Interviewer: The target is a ParB/Sulfiredoxin domain-containing protein from the TACK group.

Target sequence: MTVFVLEILLLDISNLLSHENVVKDRVASLSSRILRDGFIKKAIAVDKSSFVVLDGHHRVEAARKIGLRRIPAIVLDYSSERVIVTPYNIRKEDVIRAALEGKRFPPKTTRHMISLEGHLFHISRIEPDVRLDIKALR

Starting nanobody, numbered sequentially: QVQLQESGGGLVQAGGSLRLSCAASGTTVSENIMGWYRQAPGKERELVAGILRNGGTVYADSVKSRFTISRDNAKNTVYLQMNSLKPEDTAVYYCAAYLPYGSRKKYWGQGTQVTVSS

Here is the predicted structure of the unmutated complex.
């Protein structure tokens, strides 16, 4: 199976661009879990060229809420035909424009998919599991 | 320290053209997401055009096919070519740089006035 070879980076949360609003209760629940665990479990997905968050908006906001400065991320080429945004009436340009303009979509408006060997999966399939102590992310 | 200096604004007849320039210092335009924004009196600032680190571009629907963003890396400058100008394009135009690394997320120029007469 050929997969993306992806480096995990610690990105400064202040440099990330969100394209979608979050659900407050989910952010609160997730931030409590992270504090209880003491570590981040999964990297988010971010575009290489724009630093627009493709997946993990709630993780970004939860990390911000508990005072983290950095978050583990994989950096993808969003222009790749293997990365697909749904629903069909939303283009990648719309996502980038929303993020750059600061006019975020409502929660759960977009869903990012990845094509692997002719099959379509949610992009979270390629987000690595991590175990990063939150003390190292302040 | 990052500085962005816009130029090229002015008064132009409808149907005319202008080219805006944004000269950057203290940062490299090709390492940034560069953008042009505009704000008319009493309106919210809106994105006009953006150019990504990989050279990809985005445009507001209202300016698509009439405006072109570009950059000249040797001059460390970003341009906005504005053709077929309309009175509704009248605004102050701002250059912006988004630094994915460093101490600040976004830098703004001072703005340049574009006025399109009917």
């Amino acid at each position: 199976m050929t997969v993306f070879v992806l480096e995990i980076l610690l990105l400064d949360i202040s440099n990330l661009l969100s394209h979608e609003n979050v659900v407050k209760d989910r952010v609160a629940s997730l931030s409590s879990r992270i504090l209880r665990d003491g570590f981040i479990k999964k990297a988010i997905a971010v575009d290489k060229s724009s630093f627009v968050v493709l997946d993990g908006h709630h993780r970004v906001e939860a990390a911000r809420k508990i005072g983290l400065r950095r978050i583990p991320a994989i950096v993808l080429d969003y222009s790749s035909e293997r990365v697909i945004v749904t629903p069909y009436n939303i283009r990648k340009e719309d996502v980038i424009r929303a993020a750059l303009e600061g006019k975020r979509f409502p929660p759960k408006t977009t869903r990012h998919m990845i094509s692997l060997e002719g099959h379509l999966f949610h992009i979270s399939r390629i987000e690595p599991d991590v175990r990063l102590d939150i003390k190292a992310l302040r | 320290q990052v500085q962005l200096q816009e130029s090229g604004g002015g008064l132009v007849q409808a149907g005319g053209s202008l080219r805006l320039s944004c000269a950057a210092s203290g940062t490299t335009v090709s390492e940034n997401i560069m953008g042009w924004y505009r704000q008319a009196p009493g309106k919210e600032r809106e994105l006009v055009a953006g150019i990504l680190r990989n050279g990809g571009t985005v445009y507001a629907d209202s300016v698509k096919s009439r405006f072109t963003i570009s950059r000249d890396n040797a001059k460390n400058t970003v341009y906005l070519q504005m053709n077929s100008l309309k009175p509704e394009d009248t605004a102050v135009y701002y250059c912006a740089a988004y630094l994915p690394y460093g101490s600040r997320k976004k830098y703004w120029g001072q703005g340049t006035q574009v006025t399109v007469s009917s």

Designer: All structures and binding outcomes here are computational predictions, not experimental measurements.

Interviewer: What happens with N54H, in the binder's CDR2?

Designer: It scores below the starting design, which we keep. The binder's N54 lies against target S49 and hydrogen-bonds to it. With histidine, the complex cannot be placed reliably, so a poorer fit of the ring is only a guess.

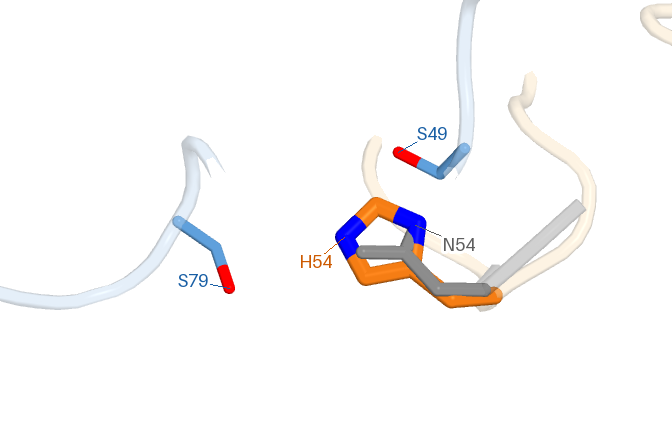
N54H near target S49 and S79, with the old side chain gray, the new one orange and target residues blue. The close-ups each come from a single predicted structure, whose polar contacts are dashed; the text goes by what most predictions agree on, which may be fewer bonds.

Interviewer: What about Y98R+R104G, in CDR3?

Designer: Predicted binding is stronger, and this mutant becomes the working design. Y98 rests against target L17. Arginine keeps that contact, reaches target N15 and hydrogen-bonds to the backbone of S14 and N15. At binder position 104, arginine only grazes N15, whereas glycine bonds to it through its backbone. A salt bridge from binder E44 to target K103 disappears. The new hydrogen bonds may outweigh that loss, but neither change can take the credit alone.

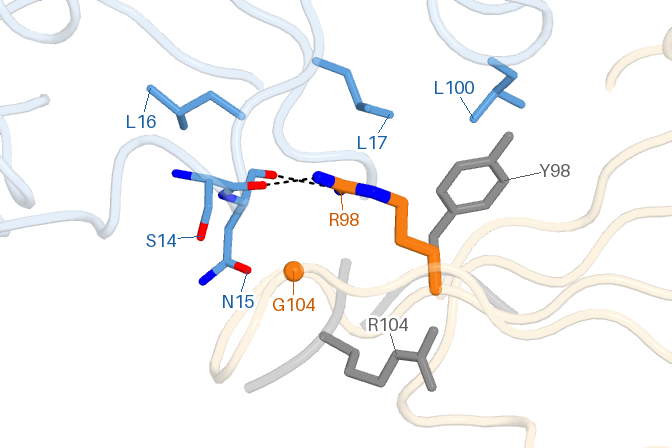
Y98R+R104G with target S14, N15, L16, L17 and L100.

Interviewer: And R98T+Y101E on that background?

Designer: The pair is computed to be unfavorable, so we leave it. Threonine, far shorter than arginine, loses the hold on target S14, N15 and L17. Binder residue 101 is marginal either way, with glutamate brushing target N15 and F51. Losing arginine is the likelier cause, though the effects are not separated.

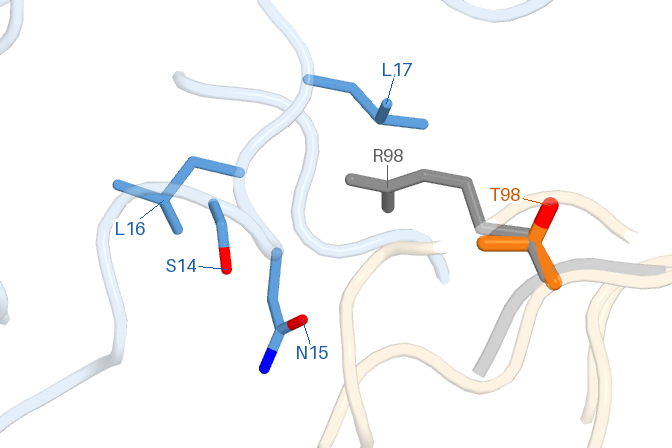
R98T beside target S14, N15, L16 and L17.

Interviewer: How does L99F+Y101A fare?

Designer: It scores level with the working design and is not kept. Both original side chains only skim target N15. Alanine does the same and phenylalanine finds no lasting partner, so little seems to be at stake.

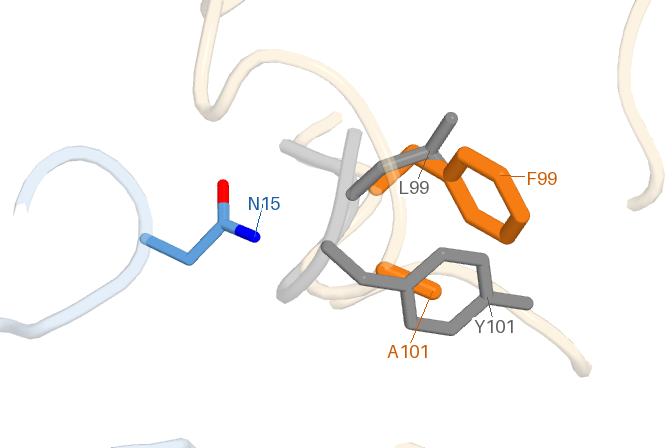
L99F+Y101A near target N15.

Interviewer: And Y101N alone?

Designer: Predicted binding is essentially unchanged, so tyrosine stays. Asparagine makes the same faint contact with target N15, suggesting that the aromatic ring contributes little in this design.

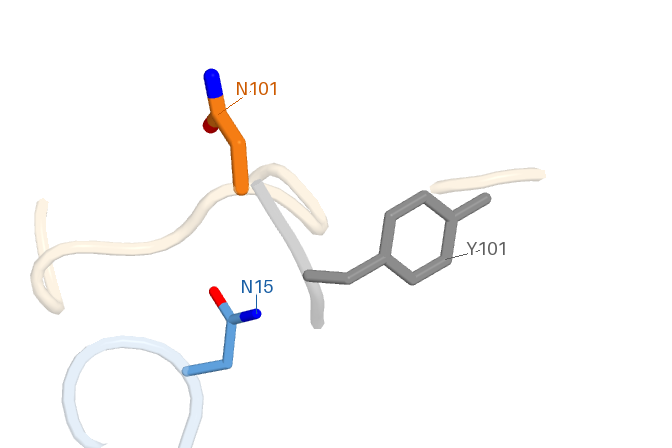
Y101N near target N15.

Interviewer: What does R98M do?

Designer: It scores below the working design, and we retain arginine. Methionine still leans on target L17, but lacks the hydrogen-bond donors that engage the backbone of S14 and N15. This single change suggests that a long, nonpolar chain cannot replace arginine's polar tip.

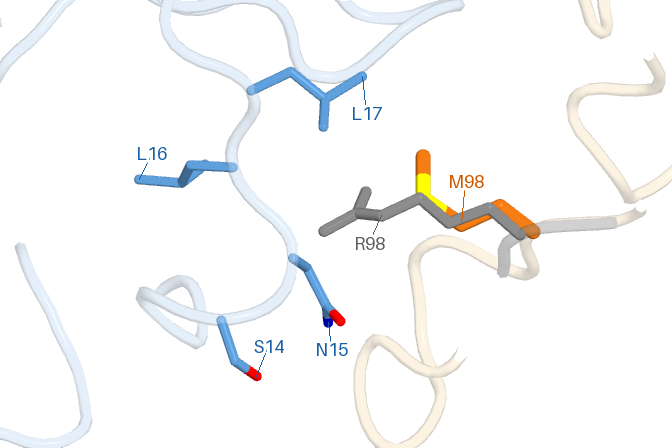
R98M beside target S14, N15, L16 and L17.

Interviewer: Back in CDR2, what about N54V?

Designer: Predicted binding is much weaker, so N54 remains. Valine's side chain cannot reproduce the hydrogen bond to target S49. As with histidine, though, the modelled arrangement is too uncertain to show what replaces the old contacts.

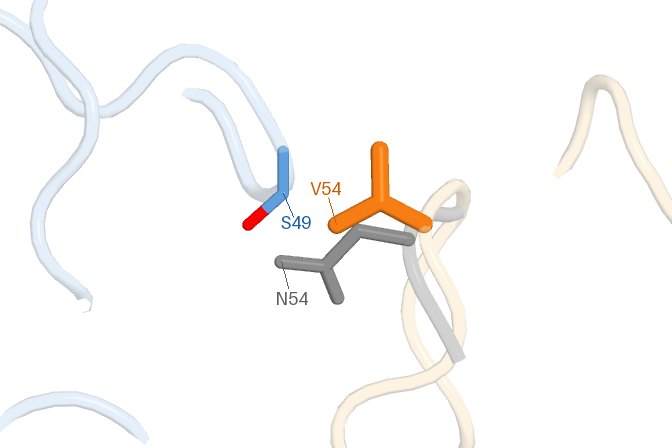
N54V beside target S49.

Interviewer: What comes of G102R+G104A?

Designer: The pair is computed to be about neutral, and the working design stands. Both binder glycines make backbone hydrogen bonds to target N15. Arginine has no consistent contact, and alanine only brushes target S14 and N15. The contacts do not explain why losing those bonds costs so little.

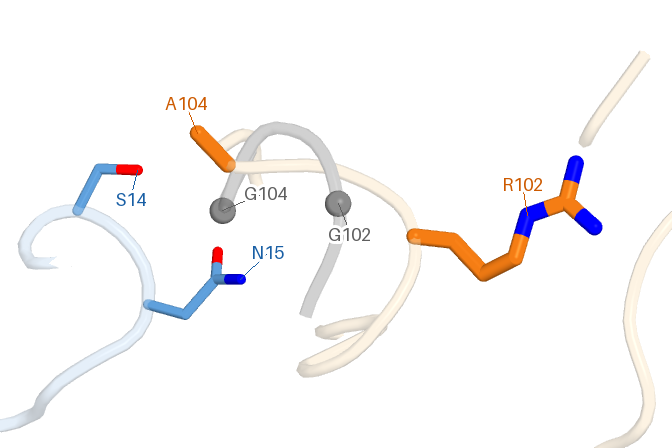
G102R+G104A near target S14 and N15.

Interviewer: And G102H+G104K at the same positions?

Designer: Again, predicted binding hardly moves, and the glycines stay. The same bonds to target N15 vanish, with histidine just grazing it and lysine making no stable contact. A close approach between binder E46 and target E101, both negative, also disappears, which might offset the loss.

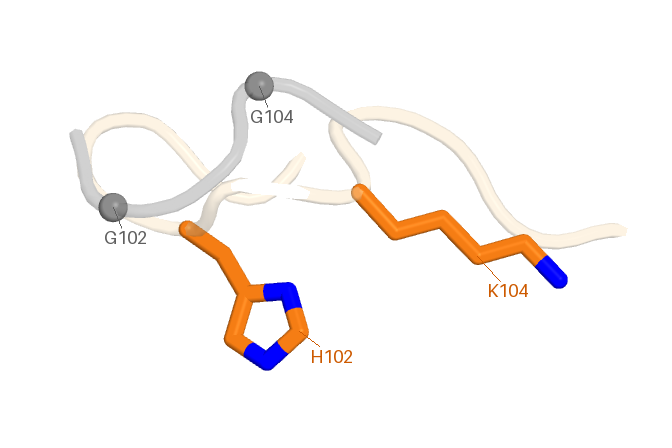
G102H+G104K, with the old binder laid onto the new pose and no target residue close enough to draw.

Interviewer: How about N54T+G102T?

Designer: This mutant scores below the working design and is dropped. T54 still touches target S49, but without the hydrogen bond. Binder positions 102 and 100 both lose their backbone bonds to target N15, and binder D61 approaches the like-charged target D94. Earlier mutants implicate position 54, but any of these could contribute.

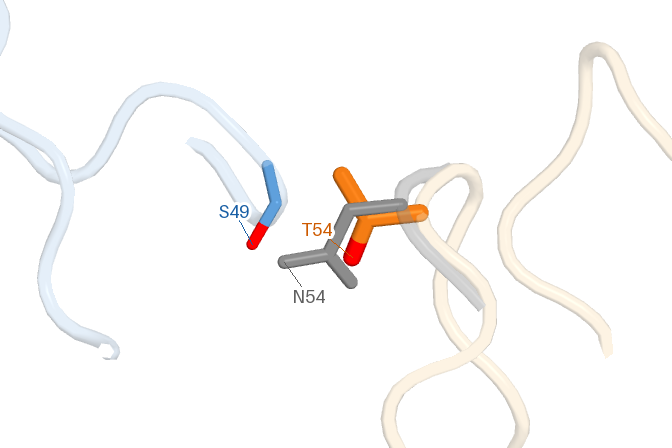
N54T beside target S49.

Interviewer: What is the effect of G104P?

Designer: It makes no appreciable difference to the prediction, so we keep glycine. Proline, which has no backbone NH, gives up the bond to target N15 and rests against S14 instead. The exchange may be roughly even.

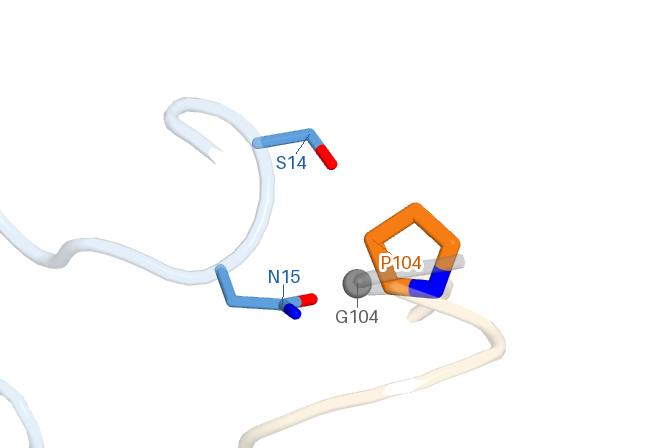
G104P beside target S14 and N15.

Interviewer: And Y101L+S103D?

Designer: This scores above the working design and replaces it. Where tyrosine skims target N15, leucine settles against target F51, a natural hydrophobic partner. Aspartate loses serine's backbone bond to target S14 and only lightly touches S14 and N15. In CDR2, binder R53 gains a backbone-to-backbone hydrogen bond with target S49. The new contacts plausibly help, but neither change is isolated.

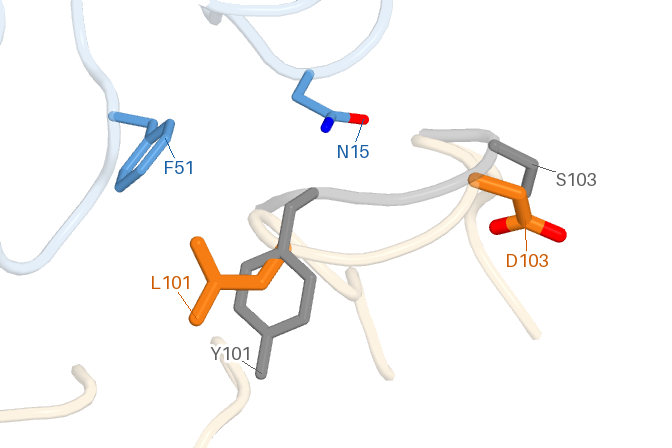
Y101L+S103D with target N15 and F51.

Interviewer: From there, what about G104Y?

Designer: It is computed to be unfavorable, and glycine stays. Tyrosine lies across target S14 and N15, but the backbone bond to N15 goes, as does the one between binder R53 and target S49. Other replacements lose the N15 bond without an evident penalty, so the ring may instead be shifting the binder at S49.

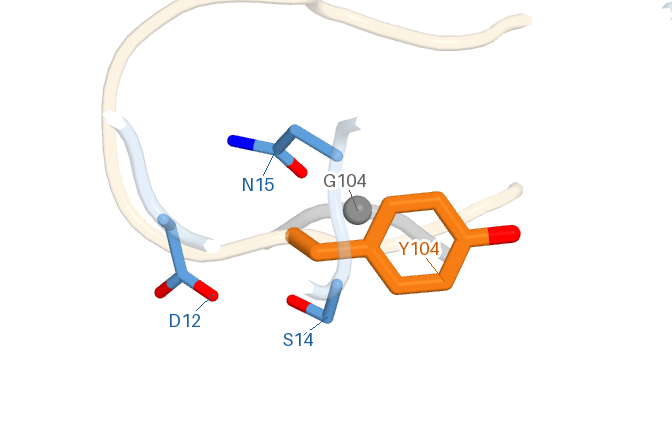
G104Y near target D12, S14 and N15.

Interviewer: What does L52I do in CDR2?

Designer: Predicted binding is stronger, and the change carries forward. Isoleucine contacts the same target residues as leucine: S49, S50 and I96. Binder V58 now also meets target R97, while binder L101 slips off target F51. Branching nearer the backbone may fit better, but the contacts give no clear explanation.

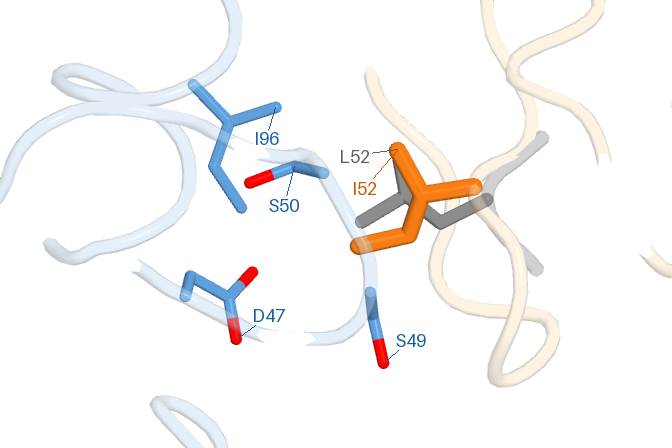
L52I among target D47, S49, S50 and I96.

Interviewer: And P100I, in CDR3?

Designer: It is computed to be favorable and joins the working design. Isoleucine preserves proline's backbone bond to target N15 and its contact with F51, and extends to target S50. Binder L101 also returns to F51. The larger hydrophobic side chain probably covers this patch more fully.

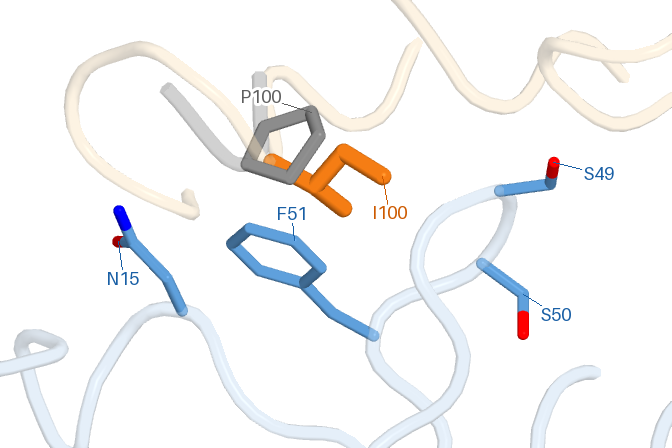
P100I with target N15, S49, S50 and F51.

Interviewer: What about R53N, in CDR2?

Designer: It scores far below the working design, so arginine stays. Asparagine keeps the contact and backbone bond with target S49, but loses the hydrogen bond to the backbone of target K48, probably for lack of reach. Elsewhere, binder L47 gains a backbone bond to target E101, and binder D61 a salt bridge to target R97. Binder E46 also moves near the like-charged E101. The gains apparently fail to compensate.

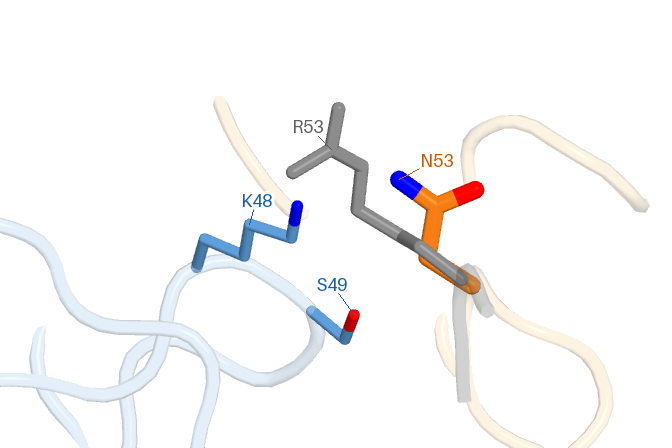
R53N beside target K48 and S49.

Interviewer: Which design comes out best overall?

Designer: The one carrying L52I+Y98R+P100I+Y101L+S103D+R104G. It scores far above the start, and its interface is modelled with confidence.

Final sequence: QVQLQESGGGLVQAGGSLRLSCAASGTTVSENIMGWYRQAPGKERELVAGIIRNGGTVYADSVKSRFTISRDNAKNTVYLQMNSLKPEDTAVYYCAARLILGDGKKYWGQGTQVTVSS

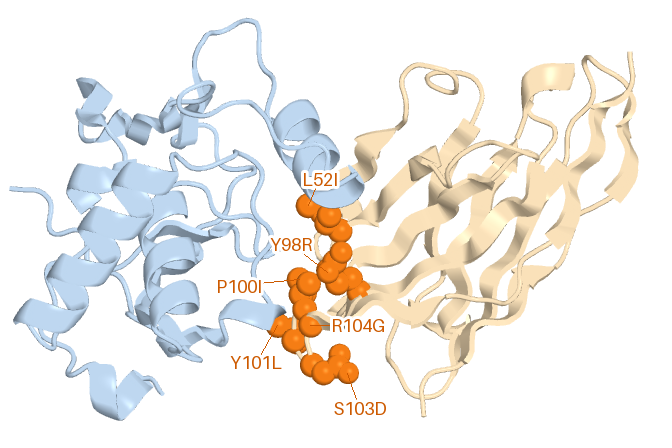
The whole final complex, with the target pale blue, the binder pale orange and side chains that differ from the start as orange spheres.

Interviewer: So what does this target want from a binder?

Designer: The predictions favor precise hydrogen bonding to the target's K48–S49 loop, from a long arginine at binder position 53 and asparagine at 54. Alongside, they favor branched hydrophobic residues: binder I52 against target S49, S50 and I96, and binder I100 against S50 and F51. Binder L101 also meets F51, though its own contribution is unresolved.

Around target N15, they favor backbone hydrogen bonds from CDR3, although the glycines at 102 and 104 tolerate several replacements. Arginine is preferred to methionine at binder position 98, but in the final model it retains only its contact with target L17, so its earlier hydrogen bonds may not be essential.

Unchanged binder residues hold the target's helix: I33 and Y37 at L100, L47 at E101, V58 and Y59 around R97, and K64 in a salt bridge with E93. Their preferences remain untested. The predictions argue against shortening R53 to asparagine, replacing N54, putting methionine at 98, or adding a bulky tyrosine at 104.